# Interface mutations in a nanobody against aminodeoxychorismate/anthranilate synthase component 2

The site on this bacterial target, aminodeoxychorismate/anthranilate synthase component 2, places nonpolar helical side chains beside charged groups and exposed loop backbone. A binder must cover the nonpolar surface without stranding polar atoms away from both water and a partner.

Target sequence: MFLLIDNFDSFTFNLVQAFQQLGADPVVIRNDREKVLELAGSGELERVCLSPGPSNPQNAGFCLEFLARLPKEVPVLGVCLGHQTLGHFAGAPVKRAERIMHGKTSEVFHEGQSVFKGLPSPFTVCRYHSLIVPAEKAADRIEVTARTDQGEVMGLQYKDRPWHGVQFHPESILTPEGPKLLQNFLNIKG

Starting nanobody sequence: EVQLVESGGGVVQPGRSLRLSCAASGFKIMTYFMHWVRQAPGKGLEWIGNIDFQETANYNPSLKSLVTISRDDSTNTLYLQMNSLRAEDTAIYYCARKAPGADSGPDISYFDYWGKGTLVTVSS

This is the structural model for those sequences.
């Protein structure tokens, strides 16, 4: 099963469609359903996506509890709020961004690791967030995989498990390389 | 409302063990970084350790061999187990919550809620 946890986001439908266009079939469950906690321990999950959403990781329903129960070999992609939740789960702070972005684009620089494999550097991404995760604050557990030219963290990866986060919106039409990033995630085996 | 209530303090003989409890209400402890801090007579606050979302505890290196932090998510309770107590372990022991969005670290300036503390007196 490919589980997509819906954080009550208007962009969740676009993210689901982007995965479907790549031949995946995510099962969508809202973050406030106890079913997500049951699935974490079931052994049925092949991969997980944490969707964008409003608010912050403490208010993302069962997401933190779910991550605590999920076997660490299961691939995870966190998008926007999901990225922030992954960073915070590792011990990093979540704070207000110096640049608040509402549907604007940035150039993201990376070294081609994991979900960025084969993508140009830099590439254009759509951003829609007021919070950021300075993932270097949890460098014992996670590494920064992408940044803007101003140093804003745009991607993270766990050191001990296939858990990945992106602060931007790969499902947006304003992220033309987004489908390749999502395909890279789908190619990660547990 | 958010509340933290410590219990289990008292007078104890040197060399004995003691377990302190911190009952939390108004939030789920597993969704925050939870901490123990103590204050000995005439001294400043000393960070003891924390517990993260995966129940991994981190400790002040000077206390690591003497303490164990755990939690029970079903009762929403944080624990501090102390072993081989010494007179210098006499202190008021506090549990505290790290503010939403703050890192897991020991910086007490980001603790948003504290219990009233429980006194442990180690005396022969």
């Amino acid at each position: 099963m490919f589980l997509l946890i819906d954080n009550f986001d208007s962009f969740t439908f676009n993210l689901v469609q982007a995965f479907q266009q790549l031949g995946a079939d995510p099962v969508v469950i809202r973050n406030d359903r106890e079913k997500v906690l049951e699935l974490a321990g079931s052994g049925e999950l092949e991969r997980v996506c944490l969707s964008p959403g409003p608010s912050n990781p403490q208010n993302a329903g069962f997401c933190l509890e779910f991550l605590a129960r999920l076997p660490k070999e299961v691939p995870v992609l966190g998008v926007c709020l999901g990225h922030q939740t992954l960073g915070h789960f590792a011990g990093a702070p979540v704070k207000r961004a110096e640049r608040i972005m509402h549907g604007k684009t940035s150039e993201v620089f990376h070294e081609g690791q994991s979900v960025f494999k084969g993508l140009p550097s830099p590439f254009t991404v759509c951003r829609y967030h007021s919070l950021i995760v300075p993932a270097e604050k949890a460098a014992d557990r996670i590494e920064v995989t992408a940044r803007t030219d101003q140093g804003e963290v745009m991607g993270l990866q766990y050191k001990d498990r296939p858990w990945h986060g992106v602060q931007f919106h790969p499902e947006s039409i304003l992220t033309p390389e987004g489908p390749k990033l999502l395909q890279n995630f789908l190619n990660i085996k547990g | 409302e958010v509340q933290l209530v410590e219990s289990g303090g008292g007078v104890v003989q040197p060399g004995r063990s003691l377990r302190l409890s911190c009952a939390a209400s108004g939030f789920k402890i597993m969704t925050y970084f939870m901490h123990w801090v103590r204050q000995a007579p005439g001294k400043g606050l000393e960070w003891i350790g924390n517990i993260d979302f995966q129940e991994t505890a981190n400790y002040n290196p000077s206390l690591k061999s003497l303490v164990t932090i755990s939690r029970d998510d079903s009762t929403n309770t944080l624990y501090l187990q102390m072993n081989s107590l010494r007179a210098e372990d006499t202190a008021i022991y506090y549990c505290a919550r790290k503010a939403p969005g703050a890192d897991s670290g020991p910086d007490i300036s980001y603790f948003d809620y504290w219990g009233k503390g429980t006194l442990v007196t180690v005396s022969s």

Binding was never measured, and all structures and outcomes described here are computed predictions. Residues are numbered sequentially along each chain, not by an antibody scheme. Each step was made from, and compared with, the best design so far, called the reference.

## Step 1: Met30 to Tyr

For the Met30 to Tyr variant, the predicted verdict was a greatly impaired binder. Met30, in the binder's CDR1, had rested against target Glu65, whereas the variant could not be placed reliably. A rigid ring may fit poorly against this helix.

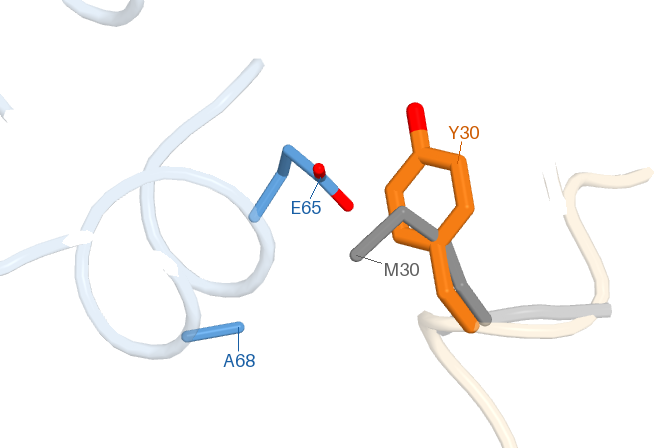
Met30 to Tyr near target Glu65 and Ala68, with the old side chain gray, the new one orange and target residues blue. Dashes in these pictures mark polar contacts in a single prediction; some don't hold up in repeat predictions, and the text doesn't count them.

## Step 2: Lys28 to Asn

Lys28 to Asn was expected to leave affinity about the same. In CDR1, a salt bridge to target Glu65 gave way to a glancing contact, suggesting that the charge pair contributed little. The reference was unchanged.

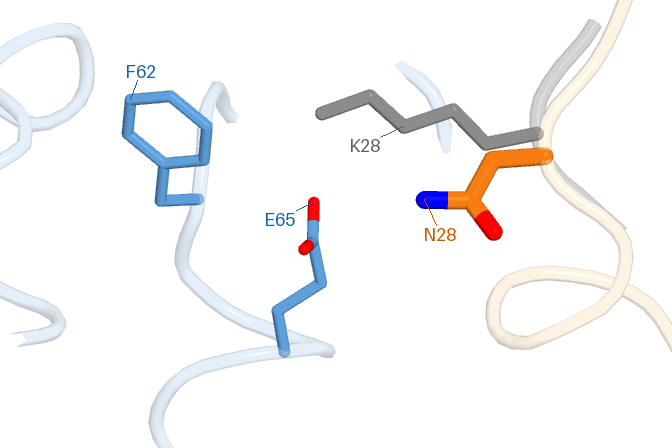
Lys28 to Asn near target Phe62 and Glu65.

## Step 3: Met30 to Lys

With Met30 to Lys, predicted binding worsened. Methionine had packed against target Glu65, and although lysine could in principle pair with that acid, no dependable complex emerged. The position may need nonpolar packing more than a complementary charge.

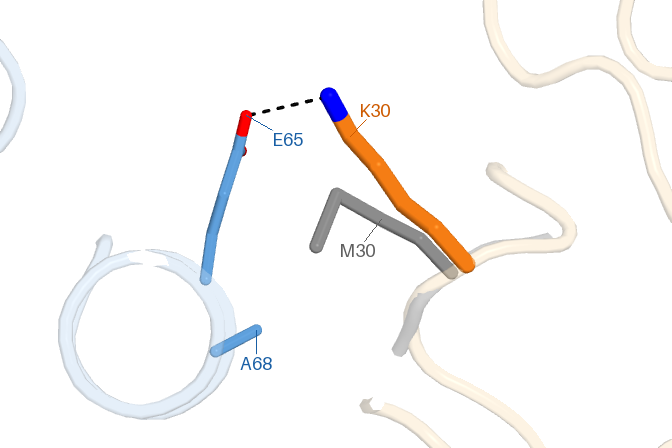
Met30 to Lys near target Glu65 and Ala68.

## Step 4: Gln54 to Met and Pro100 to Ile

According to the model, Gln54 to Met with Pro100 to Ile likely enhanced binding. In CDR2, Gln54 had touched target Phe89 and hydrogen bonded to target Arg161. Methionine gave up that bond and lay against Phe89 and Arg141, whose ring and aliphatic stem plausibly suit a flexible nonpolar chain.

In CDR3, Ile100 met target Gln58 as proline had, while binder Gly101 lost its backbone hydrogen bond to Gln58. Neither mutation could be credited alone, and both were carried forward.

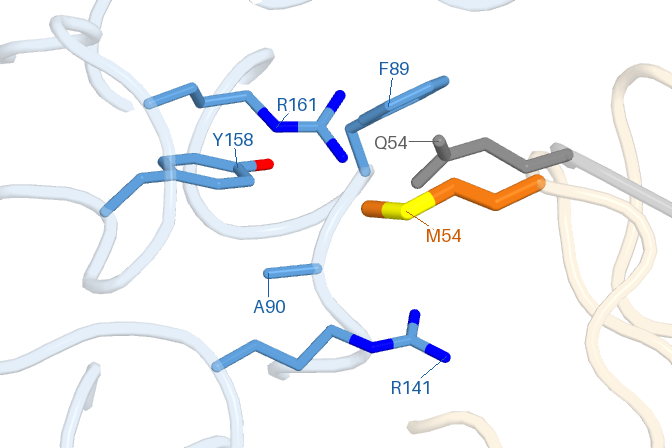
Gln54 to Met near target Phe89, Ala90, Arg141, Tyr158 and Arg161.

## Step 5: Ser104 to Tyr

Ser104 to Tyr appeared to hurt modelled binding. This CDR3 position kept its main-chain hydrogen bond with target Gly91, and tyrosine added packing there and a hydrogen bond to target Asp140. However, hydrogen bonds from binder Thr31 to target Gln58 and from binder Thr56 to target Arg141 disappeared, suggesting that the ring displaced the other loops.

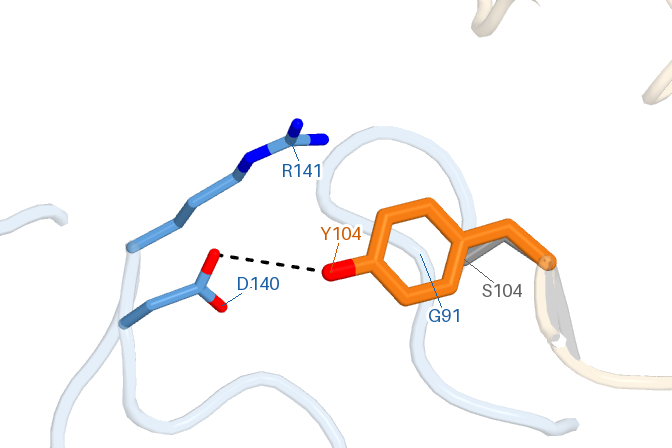
Ser104 to Tyr near target Gly91, Asp140 and Arg141.

## Step 6: Thr31 to Val

When introduced into the reference, Thr31 to Val had little effect on predicted binding. Both residues made a backbone hydrogen bond to target Gln58 and touched target Leu64, and the similarly shaped valine also reached Glu65. The hydroxyl therefore seemed dispensable, although the reference kept threonine.

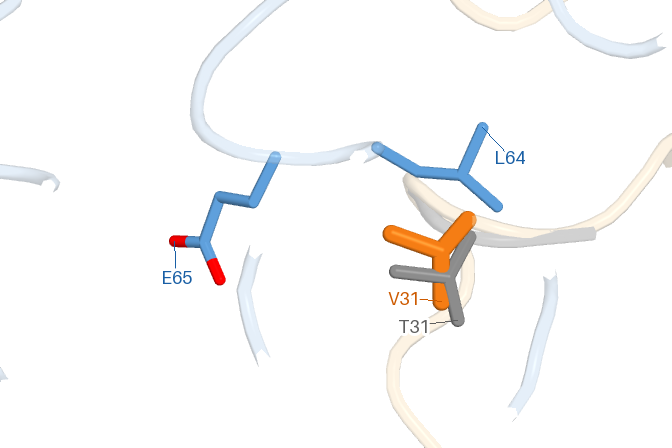
Thr31 to Val near target Leu64 and Glu65.

## Step 7: Ile100 to Met and Gly101 to Asp

The variant combining Ile100 to Met and Gly101 to Asp was predicted to be an impaired binder. Met100 kept contact with target Gln58, reached Asn56 and took over the main-chain hydrogen bond to Val94 from binder position 101. Asp101 instead lay against target Lys95.

Binder Phe33 also lost target His88, and binder Met54 and Thr56 lost target Arg141. A shift in CDR3 may have spread across the interface, with either mutation responsible.

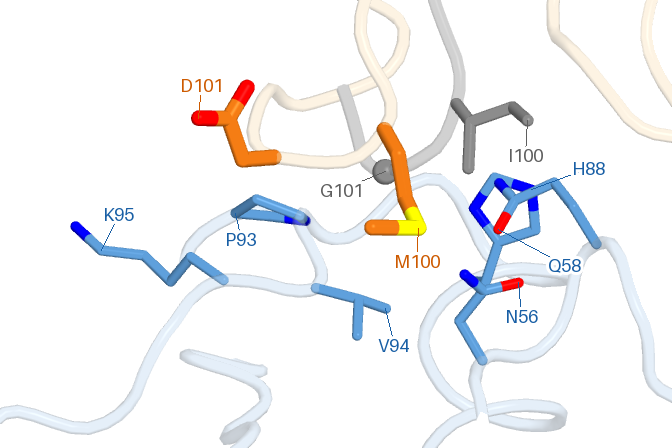
Ile100 to Met and Gly101 to Asp near target Asn56, Gln58, Val94 and Lys95.

## Step 8: Met30 to Leu and Ser104 to Tyr

Met30 to Leu with Ser104 to Tyr was expected to lower affinity sharply. The original residues had contacted target Glu65 and Gly91, respectively, but the variant's placement was uncertain. Tyr104 alone had cost less, so branched leucine probably added to the penalty.

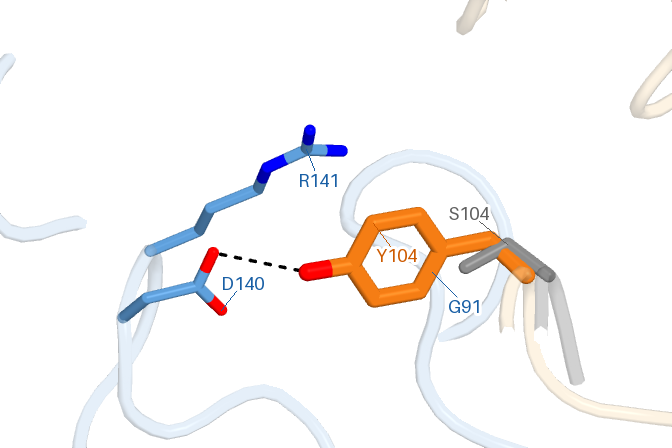
Ser104 to Tyr near target Gly91, Asp140 and Arg141.

## Step 9: Thr56 to Tyr and Ile100 to Gln

With Thr56 to Tyr and Ile100 to Gln, computed binding became far worse. Thr56 had hydrogen bonded to target Arg141, and Ile100 had leaned on target Gln58. The variant had no reliable binding mode, and the effects of added bulk in CDR2 and added polarity in CDR3 could not be separated.

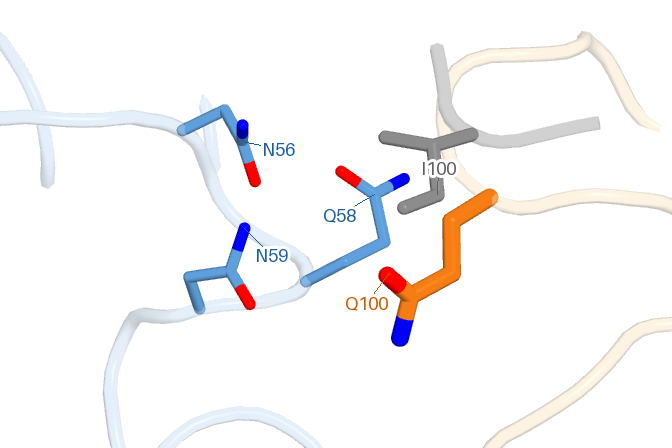
Ile100 to Gln near target Asn56, Gln58 and Asn59.

## Step 10: Asp52 to Asn

The model indicated that Asp52 to Asn likely diminished binding greatly. The CDR2 salt bridge to target Arg141 dwindled to a marginal contact. Binder Phe53 lost target Leu64, binder Met54 lost Arg141, and the backbone of binder Thr31 switched from target Gln58 to His88. Because asparagine nearly matches aspartate in shape, the charge probably anchored this loop.

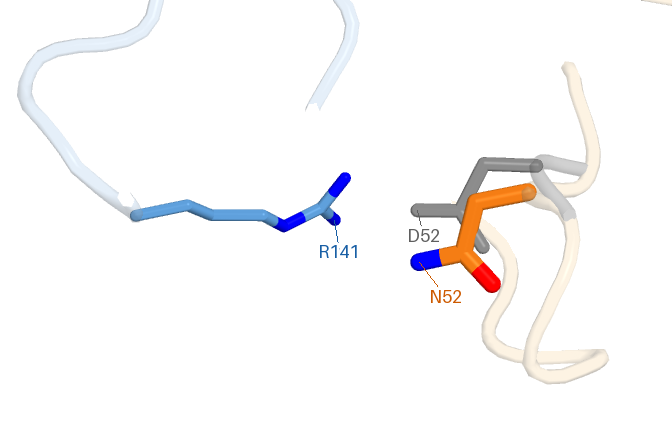
Asp52 to Asn near target Arg141.

## Step 11: Gly101 to Tyr

Gly101 to Tyr seemed to hurt predicted binding severely. The main-chain hydrogen bond with target Val94 survived, and the ring added packing against Asn56 and Val94, so the contacts did not explain the result. The loop may require a conformation that glycine adopts more easily.

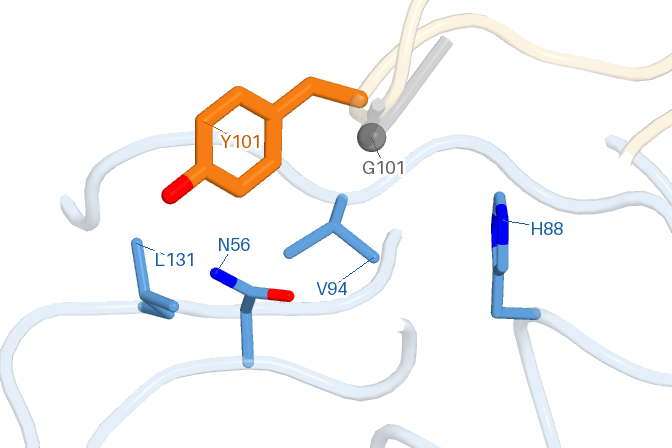
Gly101 to Tyr near target Asn56, His88, Val94 and Leu131.

## Step 12: Lys28 to Thr and Ile100 to Tyr

Introduced together, Lys28 to Thr and Ile100 to Tyr greatly impaired modelled binding. Thr28 only grazed target Glu65, the former salt-bridge partner. Tyr100 retained contact with target Gln58 and gained packing and a hydrogen bond at Asn56. Step 2 had tolerated losing the salt bridge, which cast suspicion on the tyrosine, but neither mutation was tested alone.

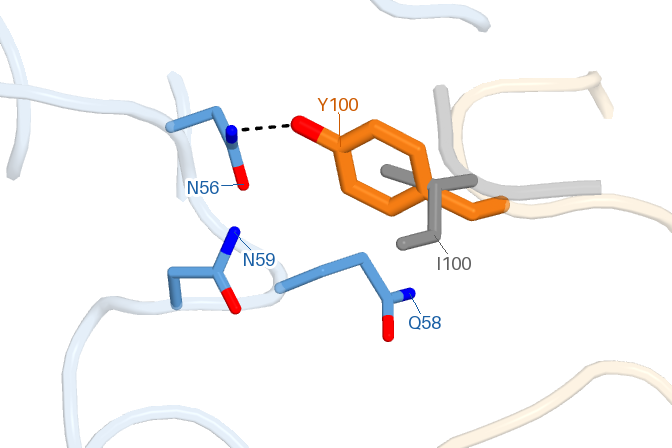
Ile100 to Tyr near target Asn56, Gln58 and Asn59.

## Step 13: Asp103 to Val

For Asp103 to Val, the computed verdict was a much poorer binder. Aspartate had sat against target Pro93, and the variant found no convincing placement. Although valine might seem a natural partner for proline, its branching or lack of charge may have disturbed CDR3.

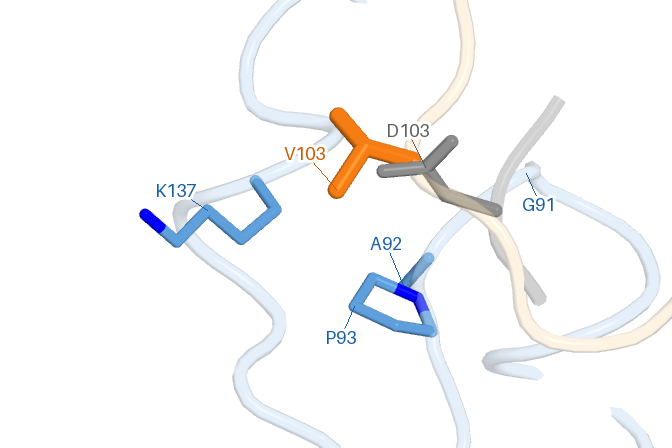
Asp103 to Val near target Gly91, Ala92, Pro93 and Lys137.

## Step 14: Met30 to Lys and Phe33 to Gln

Met30 to Lys with Phe33 to Gln was expected to reduce affinity greatly. Met30 had met target Glu65, and Phe33 had covered target His88 and Gly91, but the variant's contacts could not be assigned. Lys30 had already been unfavorable in the starting design, and removing the aromatic ring may have compounded that loss.

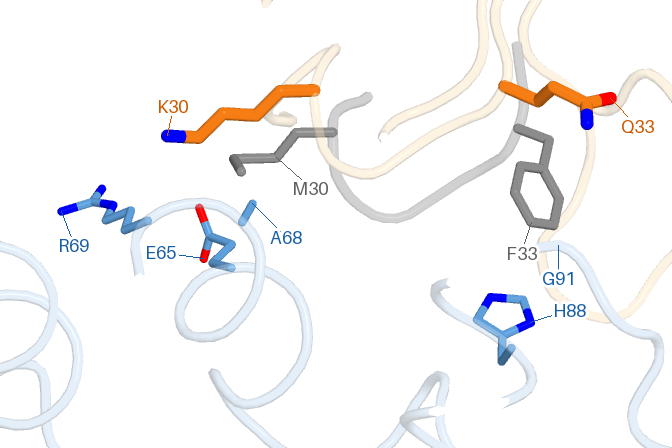
Phe33 to Gln and Met30 to Lys near target Glu65, Ala68, Arg69, His88 and Gly91.

## Step 15: Asp103 to Gln

With Asp103 to Gln, predicted binding fell steeply. Where aspartate had contacted target Pro93, glutamine gave no trustworthy arrangement. Since polar and nonpolar replacements both fared poorly, the short, charged side chain itself probably mattered.

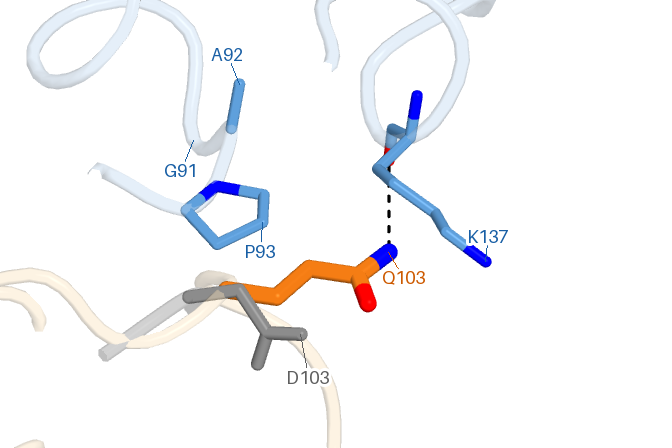
Asp103 to Gln near target Gly91, Ala92, Pro93 and Lys137.

## Step 16: Gly101 to Arg

In the model, Gly101 to Arg likely weakened binding by a wide margin. Glycine had bonded to the backbone of target Val94, whereas the variant had no settled position. Together with the tyrosine and aspartate variants, this suggested that the close backbone approach tolerates side chains poorly.

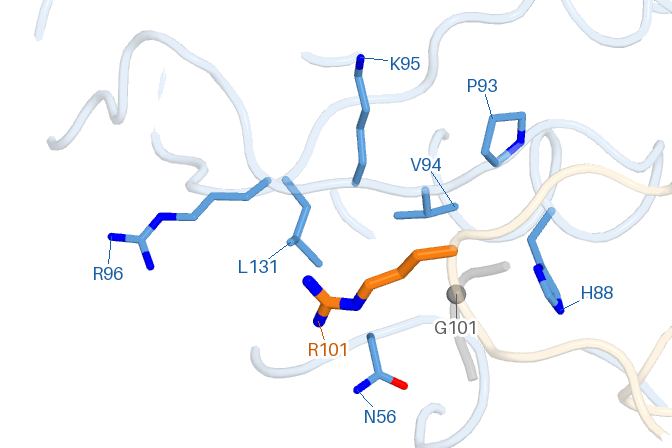
Gly101 to Arg near target Asn56, His88, Pro93, Val94, Lys95, Arg96 and Leu131.

## Step 17: Tyr32 to Phe

Tyr32 to Phe appeared to help predicted binding and was carried forward. Both rings lay against target Gln58, so the contacts offered no explanation. One possibility is that the tyrosine hydroxyl had been partly shielded from water without gaining a partner.

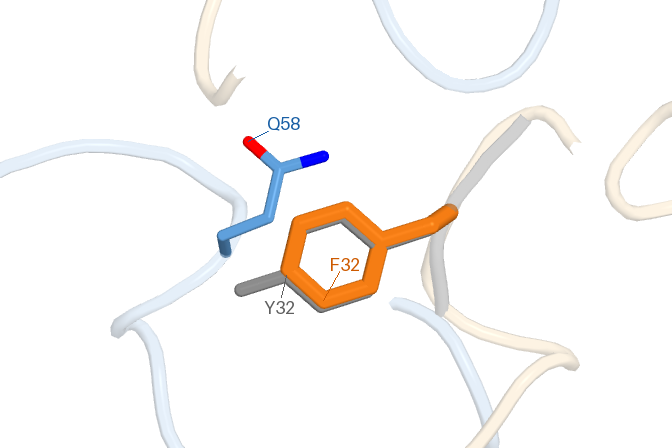
Tyr32 to Phe near target Gln58.

## Step 18: Phe53 to Leu

When introduced into the reference, Phe53 to Leu greatly improved predicted binding and was retained. Like phenylalanine, leucine nestled against target Leu64, His88 and Phe89. Binder Met30 now reached Leu64, and the backbone hydrogen bond of binder Thr31 moved from target Gln58 to His88.

The smaller side chain may have let CDR1 settle closer to the helices. The Thr31 switch had also occurred in step 10, so it was unlikely to explain the gain alone.

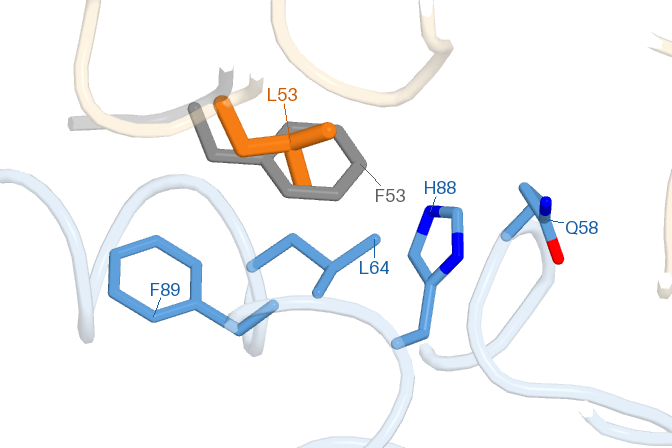
Phe53 to Leu near target Gln58, Leu64, His88 and Phe89.

## Tyr32 to Phe, Phe53 to Leu, Gln54 to Met and Pro100 to Ile combined

The best design carried these four mutations. Its interface was modelled with confidence, and its predicted binding was far better than that of the starting nanobody.

Final sequence: EVQLVESGGGVVQPGRSLRLSCAASGFKIMTFFMHWVRQAPGKGLEWIGNIDLMETANYNPSLKSLVTISRDDSTNTLYLQMNSLRAEDTAIYYCARKAIGADSGPDISYFDYWGKGTLVTVSS

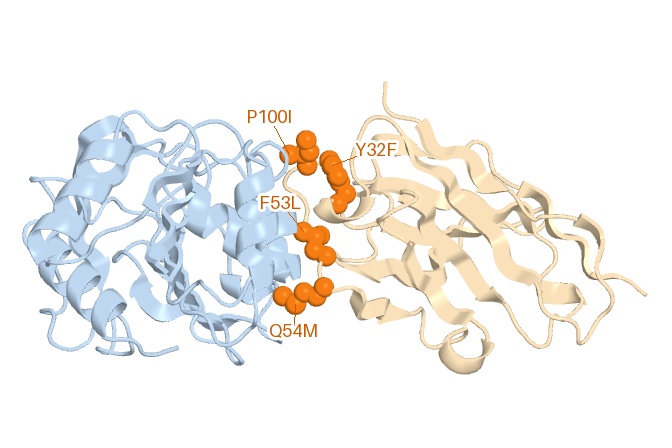
The final complex, with the target pale blue, the binder pale orange and side chains that differ from the start as orange spheres.

## What the target wants from a binder

The predictions favored a nonpolar center, with binder Leu53 against target Leu64, His88 and Phe89, flanked by binder Met30 and Phe33. Phenylalanine was preferred to tyrosine at binder position 32, beside target Gln58. Binder Met54, against target Phe89, Arg141 and Tyr158, and binder Ile100 were favored as a pair.

Around this center, the predictions favored a negative charge at binder position 52 facing target Arg141, and a CDR3 with Gly101, Asp103 and Ser104 following the target loop from Gly91 to Val94. Binder positions 28 and 31 tolerated asparagine and valine, respectively. The changes to avoid, by these predictions, were neutralizing Asp52, replacing Met30 or Asp103, and adding bulk at positions 101 or 104, even where the larger residue made new contacts.